The target was the DUF4254 domain-containing protein of Nocardia huaxiensis.

Target sequence: MKLSSELWADHRRRRLEPPAPTESAFPTGEALLSAIRNHHIDDHPLTRYANKLGTVHRLLLKIPGTRTMLGIERVELIHAIDSWARTGDPTRQSCGSLGARIDLIAETQVRAYHLLMSEDPGDPRVHAAWHDLAQLVDDYTCATAESAS

Starting binder sequence: MSSSGSFLRLLKYFLRIWRRFFRNSRNNPKLKEDFQKLKEAFRRVQETGSAEDARKFVEAAREFAEEMER

Co-folded model of the target and the binder:
């Protein structure tokens, strides 16, 4: 039985693996998108806020009568993201509001999906919405990579 | 546990195919029909996030791109 020596070697190898990312690291653009879609939510403040922004934007499409209340929640989430950025390492400060940037990603993903489901695949506005999403995520990735270095 | 980098890569691939479809296939009703199937496959990737739906999308996209080259 190979139980003790191989299990011990596997245990040591796992203990020598790089530590998990700290909360001070920025989530990847993929992690934000996954959280916005409500698929997988890392244990990080920004992915949790992005998940909530995704829900807010979906509800804004579904229930227009709640626009005022959801607008307040949206602004509070943007502010929470900006507070996280402000209270952390000063190098987290990127050009503009990180909260506004993540909010725009969430809004754009929700809108692009809605357009894809609603209609005419030949409408150039549908392609433009998905292109905008990809660009926004790339911009986030570049901005947070510069801040981390 | 899905590949963490796969959705954005799939989206960029879809956008590249979509742009070529717009440019080159506006008068081809068969390709219009097949593009609707590709759109539906991408929709499922967005909805489920599953590796199976991602594989189905990649396969459909590859076949569609080959069809456009004919």
């Amino acid at each position: 039985m190979k139980l003790s020596s191989e299990l011990w070697a596997d245990h040591r190898r796992r203990r020598l693996e790089p530590p998990a990312p700290t909360e001070s690291a920025f989530p990847t653009g993929e992690a934000l998108l996954s959280a916005i879609r409500n698929h997988h939510i890392d244990d990080h403040p920004l992915t949790r806020y992005a998940n909530k922004l995704g829900t807010v934007h979906r509800l804004l499409l579904k229930i227009p009568g709640t626009r005022t209340m959801l607008g307040i929640e949206r602004v509070e989430l943007i502010h929470a993201i900006d507070s996280w950025a402000r209270t952390g390492d000063p190098t987290r400060q990127s050009c503009g509001s990180l909260g506004a940037r993540i909010d725009l990603i969430a809004e754009t993903q929700v809108r692009a999906y809605h357009l894809l489901m609603s209609e005419d695949p030949g409408d150039p506005r549908v392609h433009a919405a998905w292109h905008d999403l990809a660009q926004l995520v790339d911009d986030y990735t570049c901005a947070t990579a510069e801040s981390a270095s | 546990m899905s590949s963490s980098g796969s959705f954005l890569r799939l989206l960029k691939y879809f956008l590249r195919i979509w742009r070529r479809f717009f440019r080159n296939s506006r008068n081809n009703p068969k390709l219009k029909e097949d593009f609707q199937k590709l759109k539906e496959a991408f929709r499922r990737v967005q909805e489920t996030g599953s590796a199976e739906d991602a594989r189905k999308f990649v396969e459909a996209a590859r076949e569609f791109a080959e069809e456009m080259e004919r």

All structures and mutational effects described here came from computation, and none was measured by experiment.

Trial 1 introduced p.Arg9Ser into the binder and was predicted to be tolerated. Arg9, on the binder's first helix, had only grazed target Glu30, and serine made no lasting contact, so there was little to lose. The starting design remained the incumbent, the best design so far and the basis for the next trial.

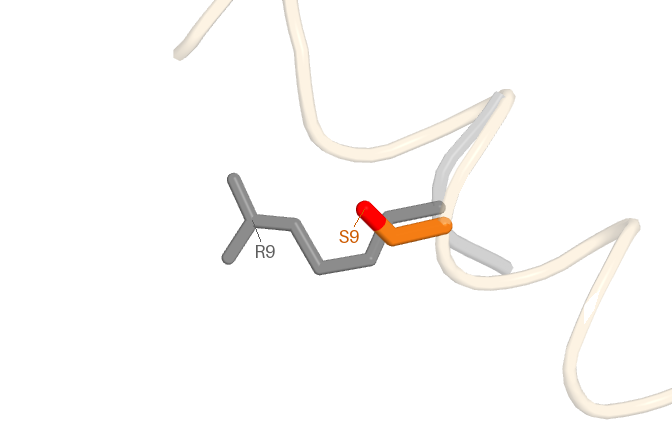
The p.Arg9Ser site, with the old side chain gray and the new one orange; target residues, blue in close-ups, were too distant to be drawn here. Dashes in these pictures mark polar contacts in a single prediction; the description keeps to bonds found in a majority of the models.

Trial 2, p.Trp18Phe/p.Ser25Pro/p.Gln36Glu/p.Gln46Glu, gave a large predicted loss, and the variant could not be placed reliably on the target. Binder Trp18 had rested against target Leu116, Val126 and His127 and hydrogen-bonded to the backbone of Pro121, a bond that a phenylalanine ring cannot donate. On the binder's second helix, Gln36 had contacted target Pro121, and Gln46 had contacted target Arg37, His39 and Tyr113. Binder Ser25 had no steady partner, but proline there may have disturbed the first helix. No single mutation could be blamed.

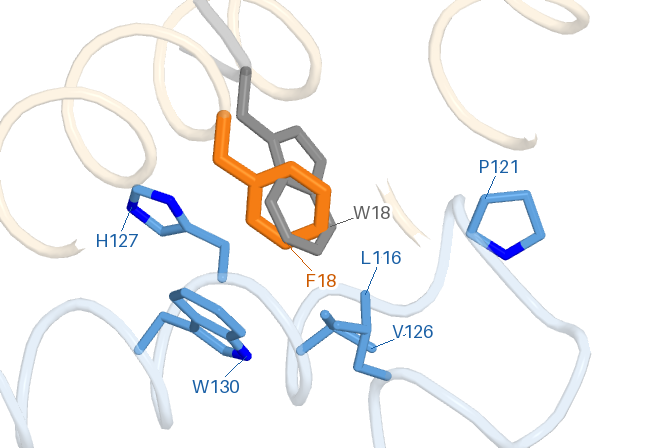
The p.Trp18Phe mutation with target Leu116, Pro121, Val126, His127 and Trp130.

In trial 3, p.Leu8Lys was predicted to be severely damaging. Leu8, early in the binder's first helix, had lain against target Ala134 and Val137 and made a backbone hydrogen bond to target Glu30. With lysine, no dependable binding mode emerged. A long, charged side chain was probably a poor match for this small nonpolar patch.

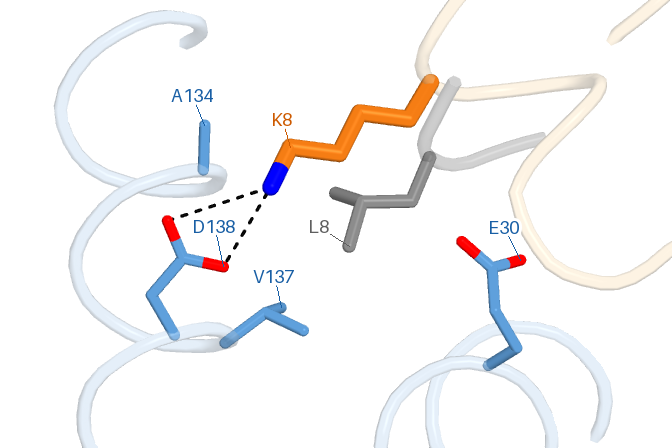
The p.Leu8Lys mutation with target Glu30, Ala134, Val137 and Asp138.

With p.Gly5Tyr/p.Leu15His/p.Gln46Ser/p.Glu47Met in trial 4, the modelled interaction became much weaker and the binder's placement uncertain. Binder Leu15, on the first helix, had nestled against target His127, Trp130 and His131, where a polar histidine may have fitted badly. The mutations at binder positions 46 and 47 replaced side chains that had met target Tyr113, including a glutamate hydrogen-bonded to it, while binder Gly5 had only skimmed target Glu30. Their separate effects were not resolved.

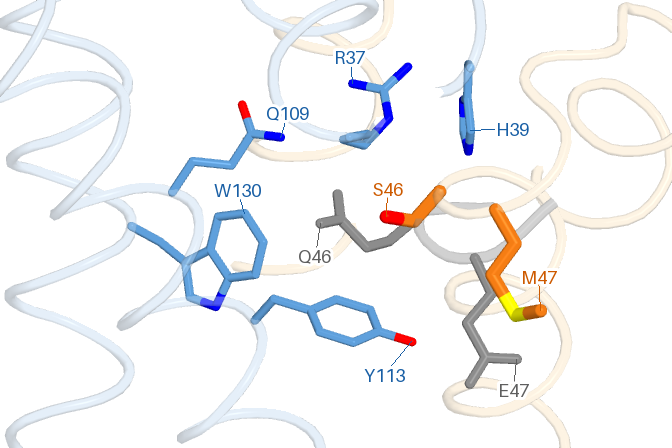
The p.Gln46Ser/p.Glu47Met mutations with target Arg37, His39, Gln109, Tyr113 and Trp130.

Trial 5 tested p.Leu15Phe alone, and the variant was expected to be a much weaker binder. Leucine had fitted against the rings of target His127, Trp130 and His131, whereas phenylalanine yielded no trustworthy complex. Since both side chains are hydrophobic, the result suggested a site sensitive to size and shape, with too little room for a rigid ring.

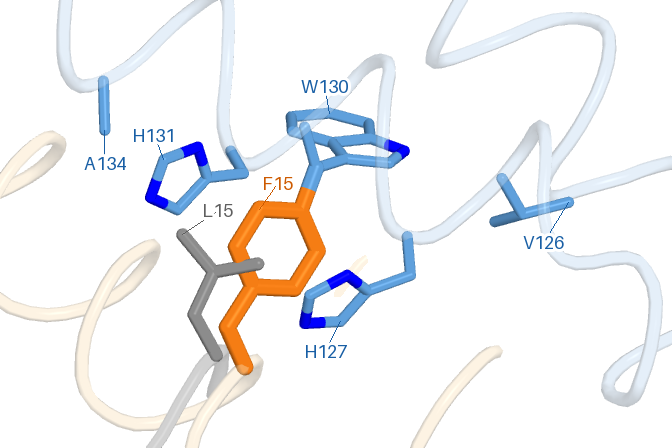
The p.Leu15Phe mutation with target Val126, His127, Trp130, His131 and Ala134.

Trial 6 combined p.Ser6Asp/p.Phe7Ala/p.Leu15Phe/p.Phe22Ala and produced a large predicted loss, with no well-defined complex. The alanines removed binder Phe7, which had leaned on target Leu33 and Arg37, and binder Phe22, which had covered target Gly122. Aspartate at binder position 6 also put a negative charge near target Glu30. These changes may have contributed, but p.Leu15Phe had already been enough for a large loss by itself.

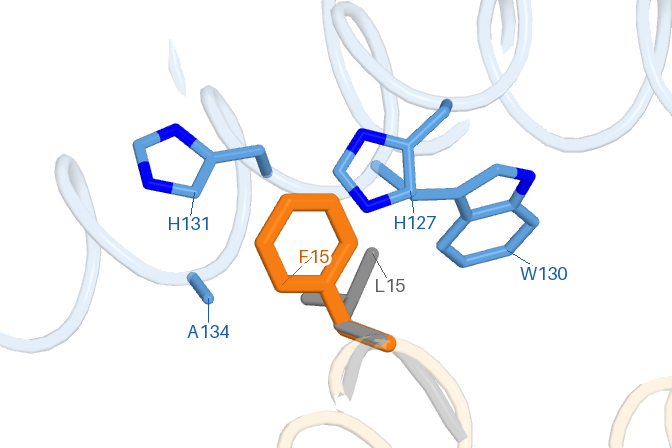
The p.Leu15Phe mutation, with the variant laid onto the earlier design's pose, beside target His127, Trp130, His131 and Ala134.

In trial 7, p.Ser6Val/p.Arg9Glu/p.Leu15Met/p.Phe35Ala was predicted to be highly damaging. The binder's position could not be established, leaving only the old contacts as a guide. Binder Ser6 and Arg9 had been marginal neighbors of target Glu30, and binder Phe35 had met target Pro121. Flexible methionine may have been a poor substitute for the branched leucine beside target Trp130, though it was never tested alone.

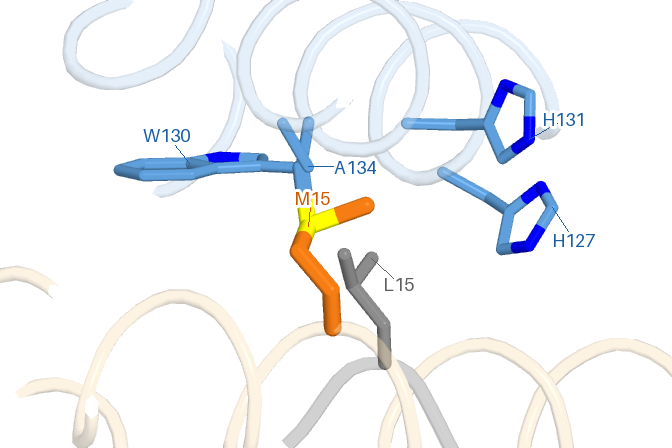
The p.Leu15Met mutation with target His127, Trp130, His131 and Ala134.

Trial 8, p.Leu11Ile, brought a large predicted gain and became the incumbent. Leu11, on the binder's first helix, had contacted target Trp130 and Ala134, and isoleucine retained only Trp130. Nearby, binder Phe7 now reached target Trp130 and binder Lys12 reached target Ala134, while binder Trp18 lost target Leu116. Isoleucine branches closer to the backbone, which may have let the helix settle better around the target's tryptophan, although the contacts did not fully explain the size of the gain.

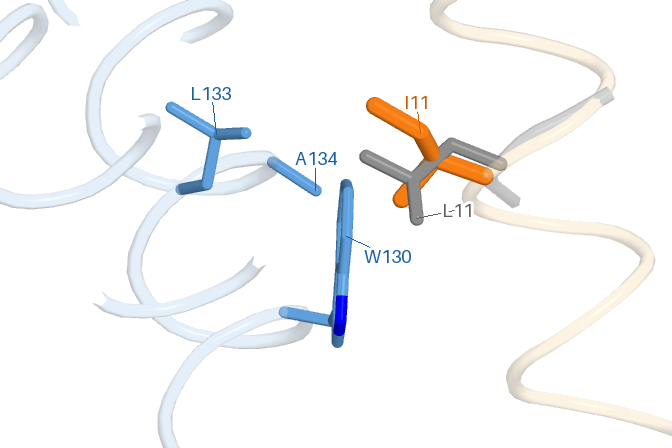
The p.Leu11Ile mutation with target Trp130, Leu133 and Ala134.

Trial 9 made p.Phe14Leu, and the modelled interaction weakened sharply. In the incumbent, Phe14 extended from the binder's first helix to target Leu116. Leucine held no steady contact, and a new one between binder Phe22 and target Pro124 did not compensate. The reach of the aromatic ring appeared to matter here.

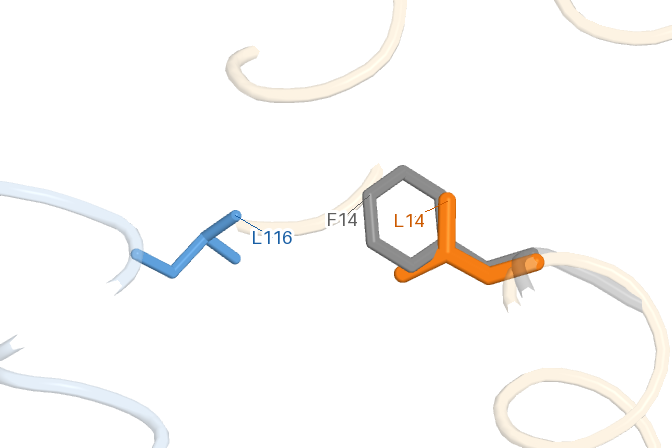
The p.Phe14Leu mutation with target Leu116.

In trial 10, p.Gln46Tyr was predicted to be highly advantageous and was carried forward alongside p.Leu11Ile. Binder Gln46 had lain against target Arg37, Tyr113 and Trp130, with a backbone hydrogen bond to His39. Tyrosine preserved these, reached target Gln109 and added a backbone hydrogen bond to target Arg37. Farther away, binder Trp18 gained contact with target Leu116 and Trp130. The broad ring probably filled this partly aromatic, partly polar site better than glutamine had.

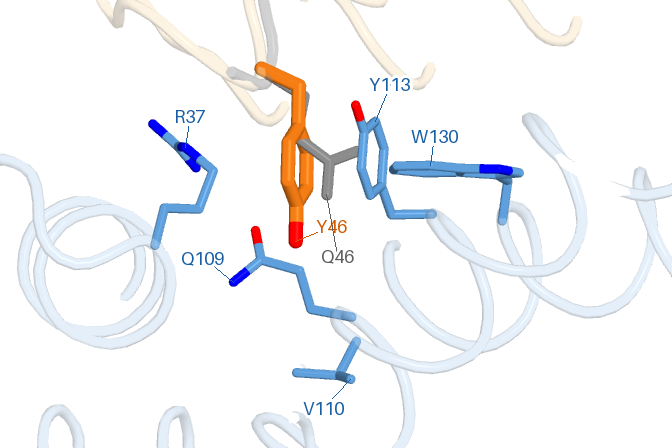
The p.Gln46Tyr mutation with target Arg37, Gln109, Val110, Tyr113 and Trp130.

Trial 11, p.Arg55Glu, left predicted binding essentially unchanged and was not kept. Neither side chain engaged the target from this position on the binder's third helix, which probably explained why reversing the charge mattered so little. Binder Trp18 lost its contact with target Trp130 at no evident cost.

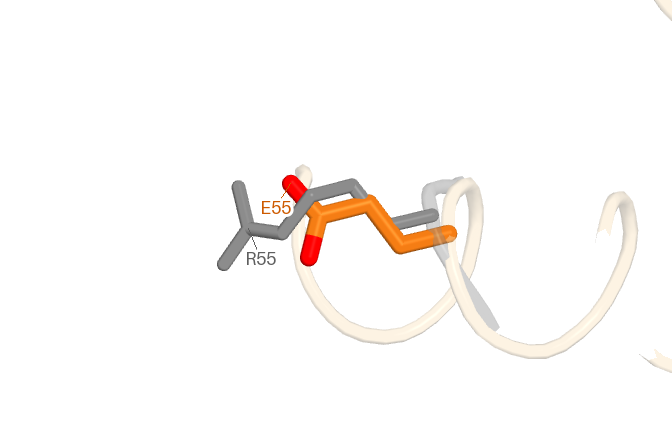
The p.Arg55Glu site, with no target residue near enough to be drawn.

With p.Ser6Thr/p.Phe21Trp/p.Phe22Leu/p.Arg26Lys in trial 12, the modelled interaction grew stronger, and all four mutations entered the incumbent. Binder Phe21 had lacked a steady partner, but the larger tryptophan reached target Pro121 and Gly122. Leucine at binder position 22 kept target Gly122 and exchanged Pro121 for His127. In the binder's loops, Thr6 gave up serine's hydrogen bond to target Glu30, and Lys26 came within grazing distance of target Gly122. Binder Leu15 gained a backbone hydrogen bond to target His127, while binder Phe7 lost target Trp130. Better coverage of the target's Pro121 loop was a plausible cause, but no mutation was isolated.

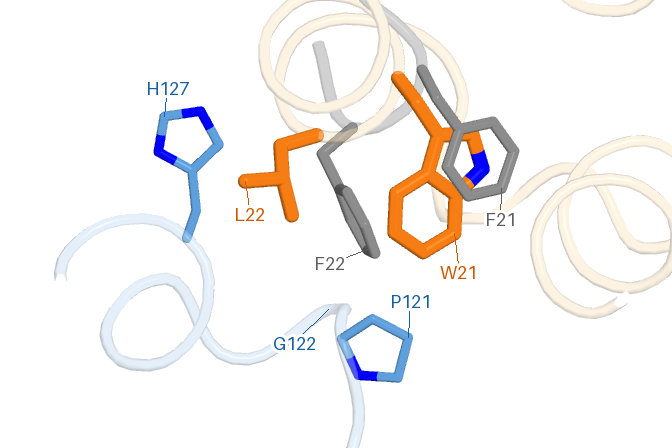
The p.Phe21Trp/p.Phe22Leu mutations with target Pro121, Gly122 and His127.

Trial 13 introduced p.Leu8Ser, which was predicted to be tolerated but did not displace the incumbent. Serine gave up the nonpolar contacts with target Ala134 and Val137, kept the backbone hydrogen bond to target Glu30 and bonded to it through the side chain as well. Binder Phe7 traded target Leu33 for Trp130. The polar bond may have offset the lost packing, suggesting that lysine's earlier penalty arose from its charge or length more than from the absence of leucine.

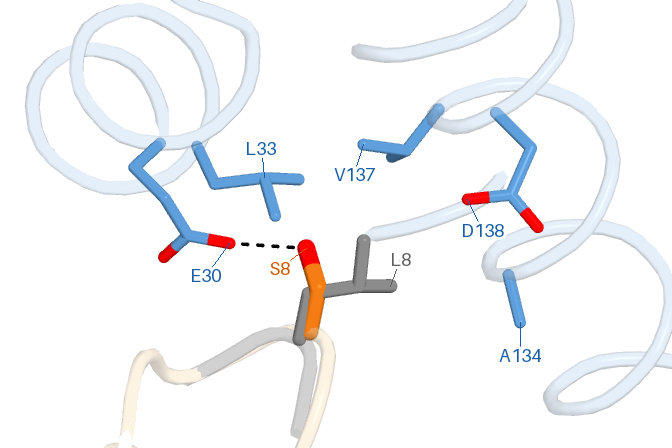
The p.Leu8Ser mutation with target Glu30, Leu33, Ala134, Val137 and Asp138.

The variant in trial 14, p.Ile11Phe/p.Trp21Ser/p.Gln36Trp/p.Phe42Ile, was expected to be a far weaker binder. Binder Phe11 still met target Trp130, but binder Ile42 lost that residue and only brushed target Leu116. Binder Ser21 no longer reached target Pro121 or Gly122, and binder Trp36 found no steady partner. The whole binder shifted, its Leu15 losing the hydrogen bond to target His127, its Leu22 leaving that same residue, and its Trp18 leaving target Trp130. Added bulk at position 11 and the rings removed elsewhere could each have contributed.

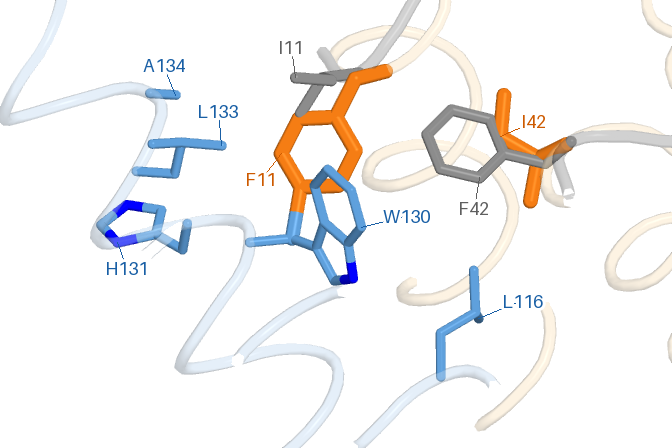
The p.Ile11Phe/p.Phe42Ile mutations with target Leu116, Trp130, His131, Leu133 and Ala134.

Trial 15, p.Phe7Tyr, gave no clear predicted gain or loss, so the incumbent stood. The ring, at the start of the binder's first helix, stayed against target Leu33 and Arg37, and its new hydroxyl hydrogen-bonded to target Gln109. Binder Tyr46 meanwhile lost its backbone hydrogen bond to target Arg37, which may have cancelled any benefit.

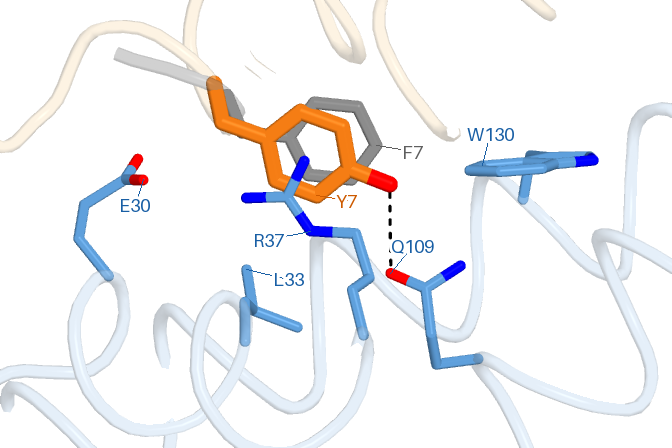
The p.Phe7Tyr mutation with target Glu30, Leu33, Arg37, Gln109 and Trp130.

In trial 16, p.Arg43Ala left the modelled interaction about as strong as before and was not adopted. From the binder's second helix, alanine still contacted target Tyr113 and Met117, implying that arginine's length and charge were dispensable. Binder Phe7 lost target Leu33, binder Arg19 lost target His127, and binder Tyr46 lost its backbone bond to target Arg37, all with little net effect.

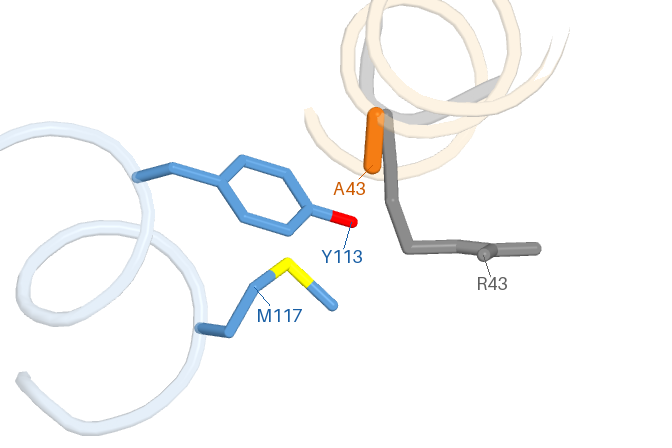
The p.Arg43Ala mutation with target Tyr113 and Met117.

Trial 17 tested p.Gly49Ala, which was predicted to be neutral, and the incumbent was retained. In the loop after the binder's second helix, the added methyl group turned a glancing approach to target His39 into a definite contact. This small addition was apparently too minor to matter.

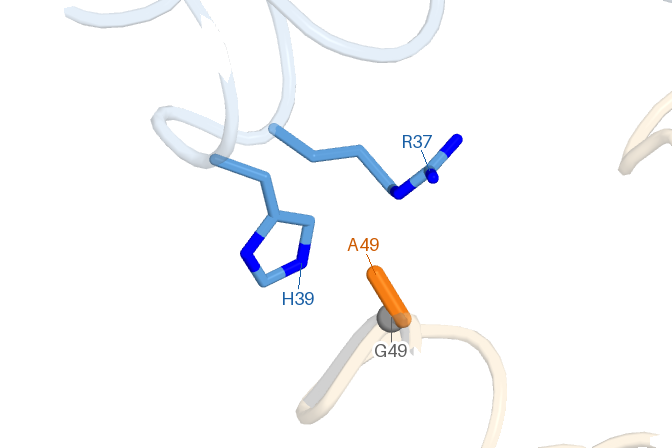
The p.Gly49Ala mutation with target Arg37 and His39.

Trial 18 combined p.Leu8Val/p.Trp18Tyr/p.Trp21Ser/p.Phe42Tyr and resulted in a large predicted loss, with no credible arrangement on the target. Binder Trp18 had spanned target Leu116, Pro121, Val126, His127 and Trp130, and tyrosine was unlikely to reproduce both that fit and the hydrogen bond to the Pro121 backbone. The binder also lost its Trp21 ring, acquired a hydroxyl at position 42 near target Leu116 and Trp130, and had a shorter side chain at position 8. The loss could not be apportioned among them.

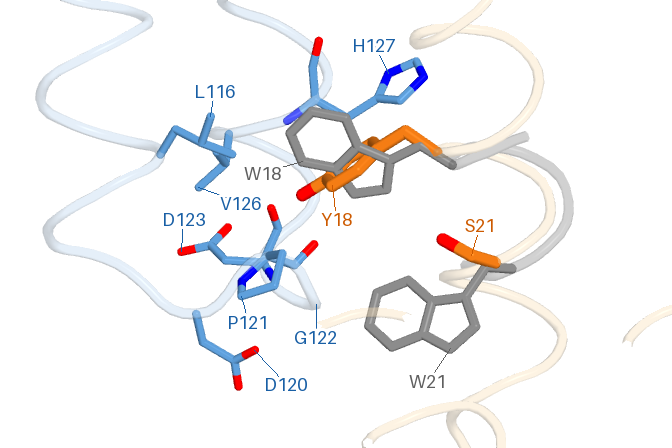
The p.Trp18Tyr/p.Trp21Ser mutations, with the variant laid onto the earlier design's pose, beside target Leu116, Asp120, Pro121, Gly122, Asp123, Val126 and His127.

In trial 19, p.Glu47Ser was predicted to be tolerated and left the incumbent in place. At the end of the binder's second helix, serine kept the backbone hydrogen bond to target His39 but lost glutamate's packing and hydrogen bond with target Tyr113. Those side-chain contacts therefore seemed to add little.

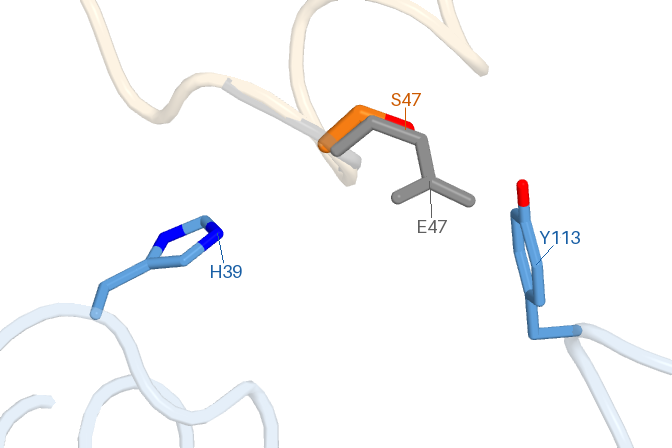
The p.Glu47Ser mutation with target His39 and Tyr113.

The best design overall came from trial 12. It carried p.Ser6Thr/p.Leu11Ile/p.Phe21Trp/p.Phe22Leu/p.Arg26Lys/p.Gln46Tyr, had a confidently modelled interface and was expected to be a much stronger binder than the starting design.

Final binder sequence: MSSSGTFLRLIKYFLRIWRRWLRNSKNNPKLKEDFQKLKEAFRRVYETGSAEDARKFVEAAREFAEEMER

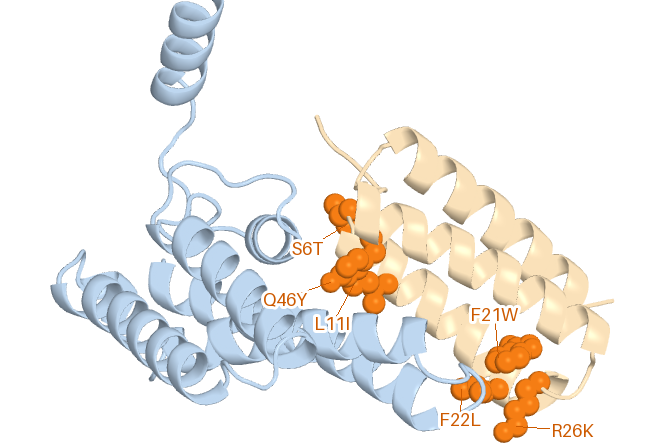
The whole final complex, with the target pale blue, the binder pale orange and the side chains that differed from the start shown as orange spheres.

Taken together, the predictions favored a binder that laid closely fitted hydrophobic and aromatic side chains from two helices around target Trp130 and Leu116. The firmest evidence, from single mutations, supported isoleucine at binder position 11 against target Trp130, leucine at 15 against target His127, Trp130 and His131, phenylalanine at 14 reaching target Leu116, and tyrosine at 46 among target Arg37, Gln109, Tyr113 and Trp130. Combined mutations gave less direct support for binder Trp18, with its hydrogen bond to the target backbone, for binder Trp21 and Leu22 over the target's Pro121 and Gly122 loop, and for binder Phe42. The salt bridge from binder Lys12 to target Asp138 was present in both the starting and final designs but was never tested.

The predictions were more permissive elsewhere on the binder, accepting Tyr7, Ser8, Ser9, Ala43, Ser47, Ala49 and Glu55 individually without rewarding any of them. They argued against lysine at binder position 8, shortening Phe14 to leucine and enlarging Leu15 to phenylalanine. They also called for caution with any replacement of binder Leu15, Trp18, Trp21 or Phe42, since every variant that replaced one of these suffered a large predicted loss.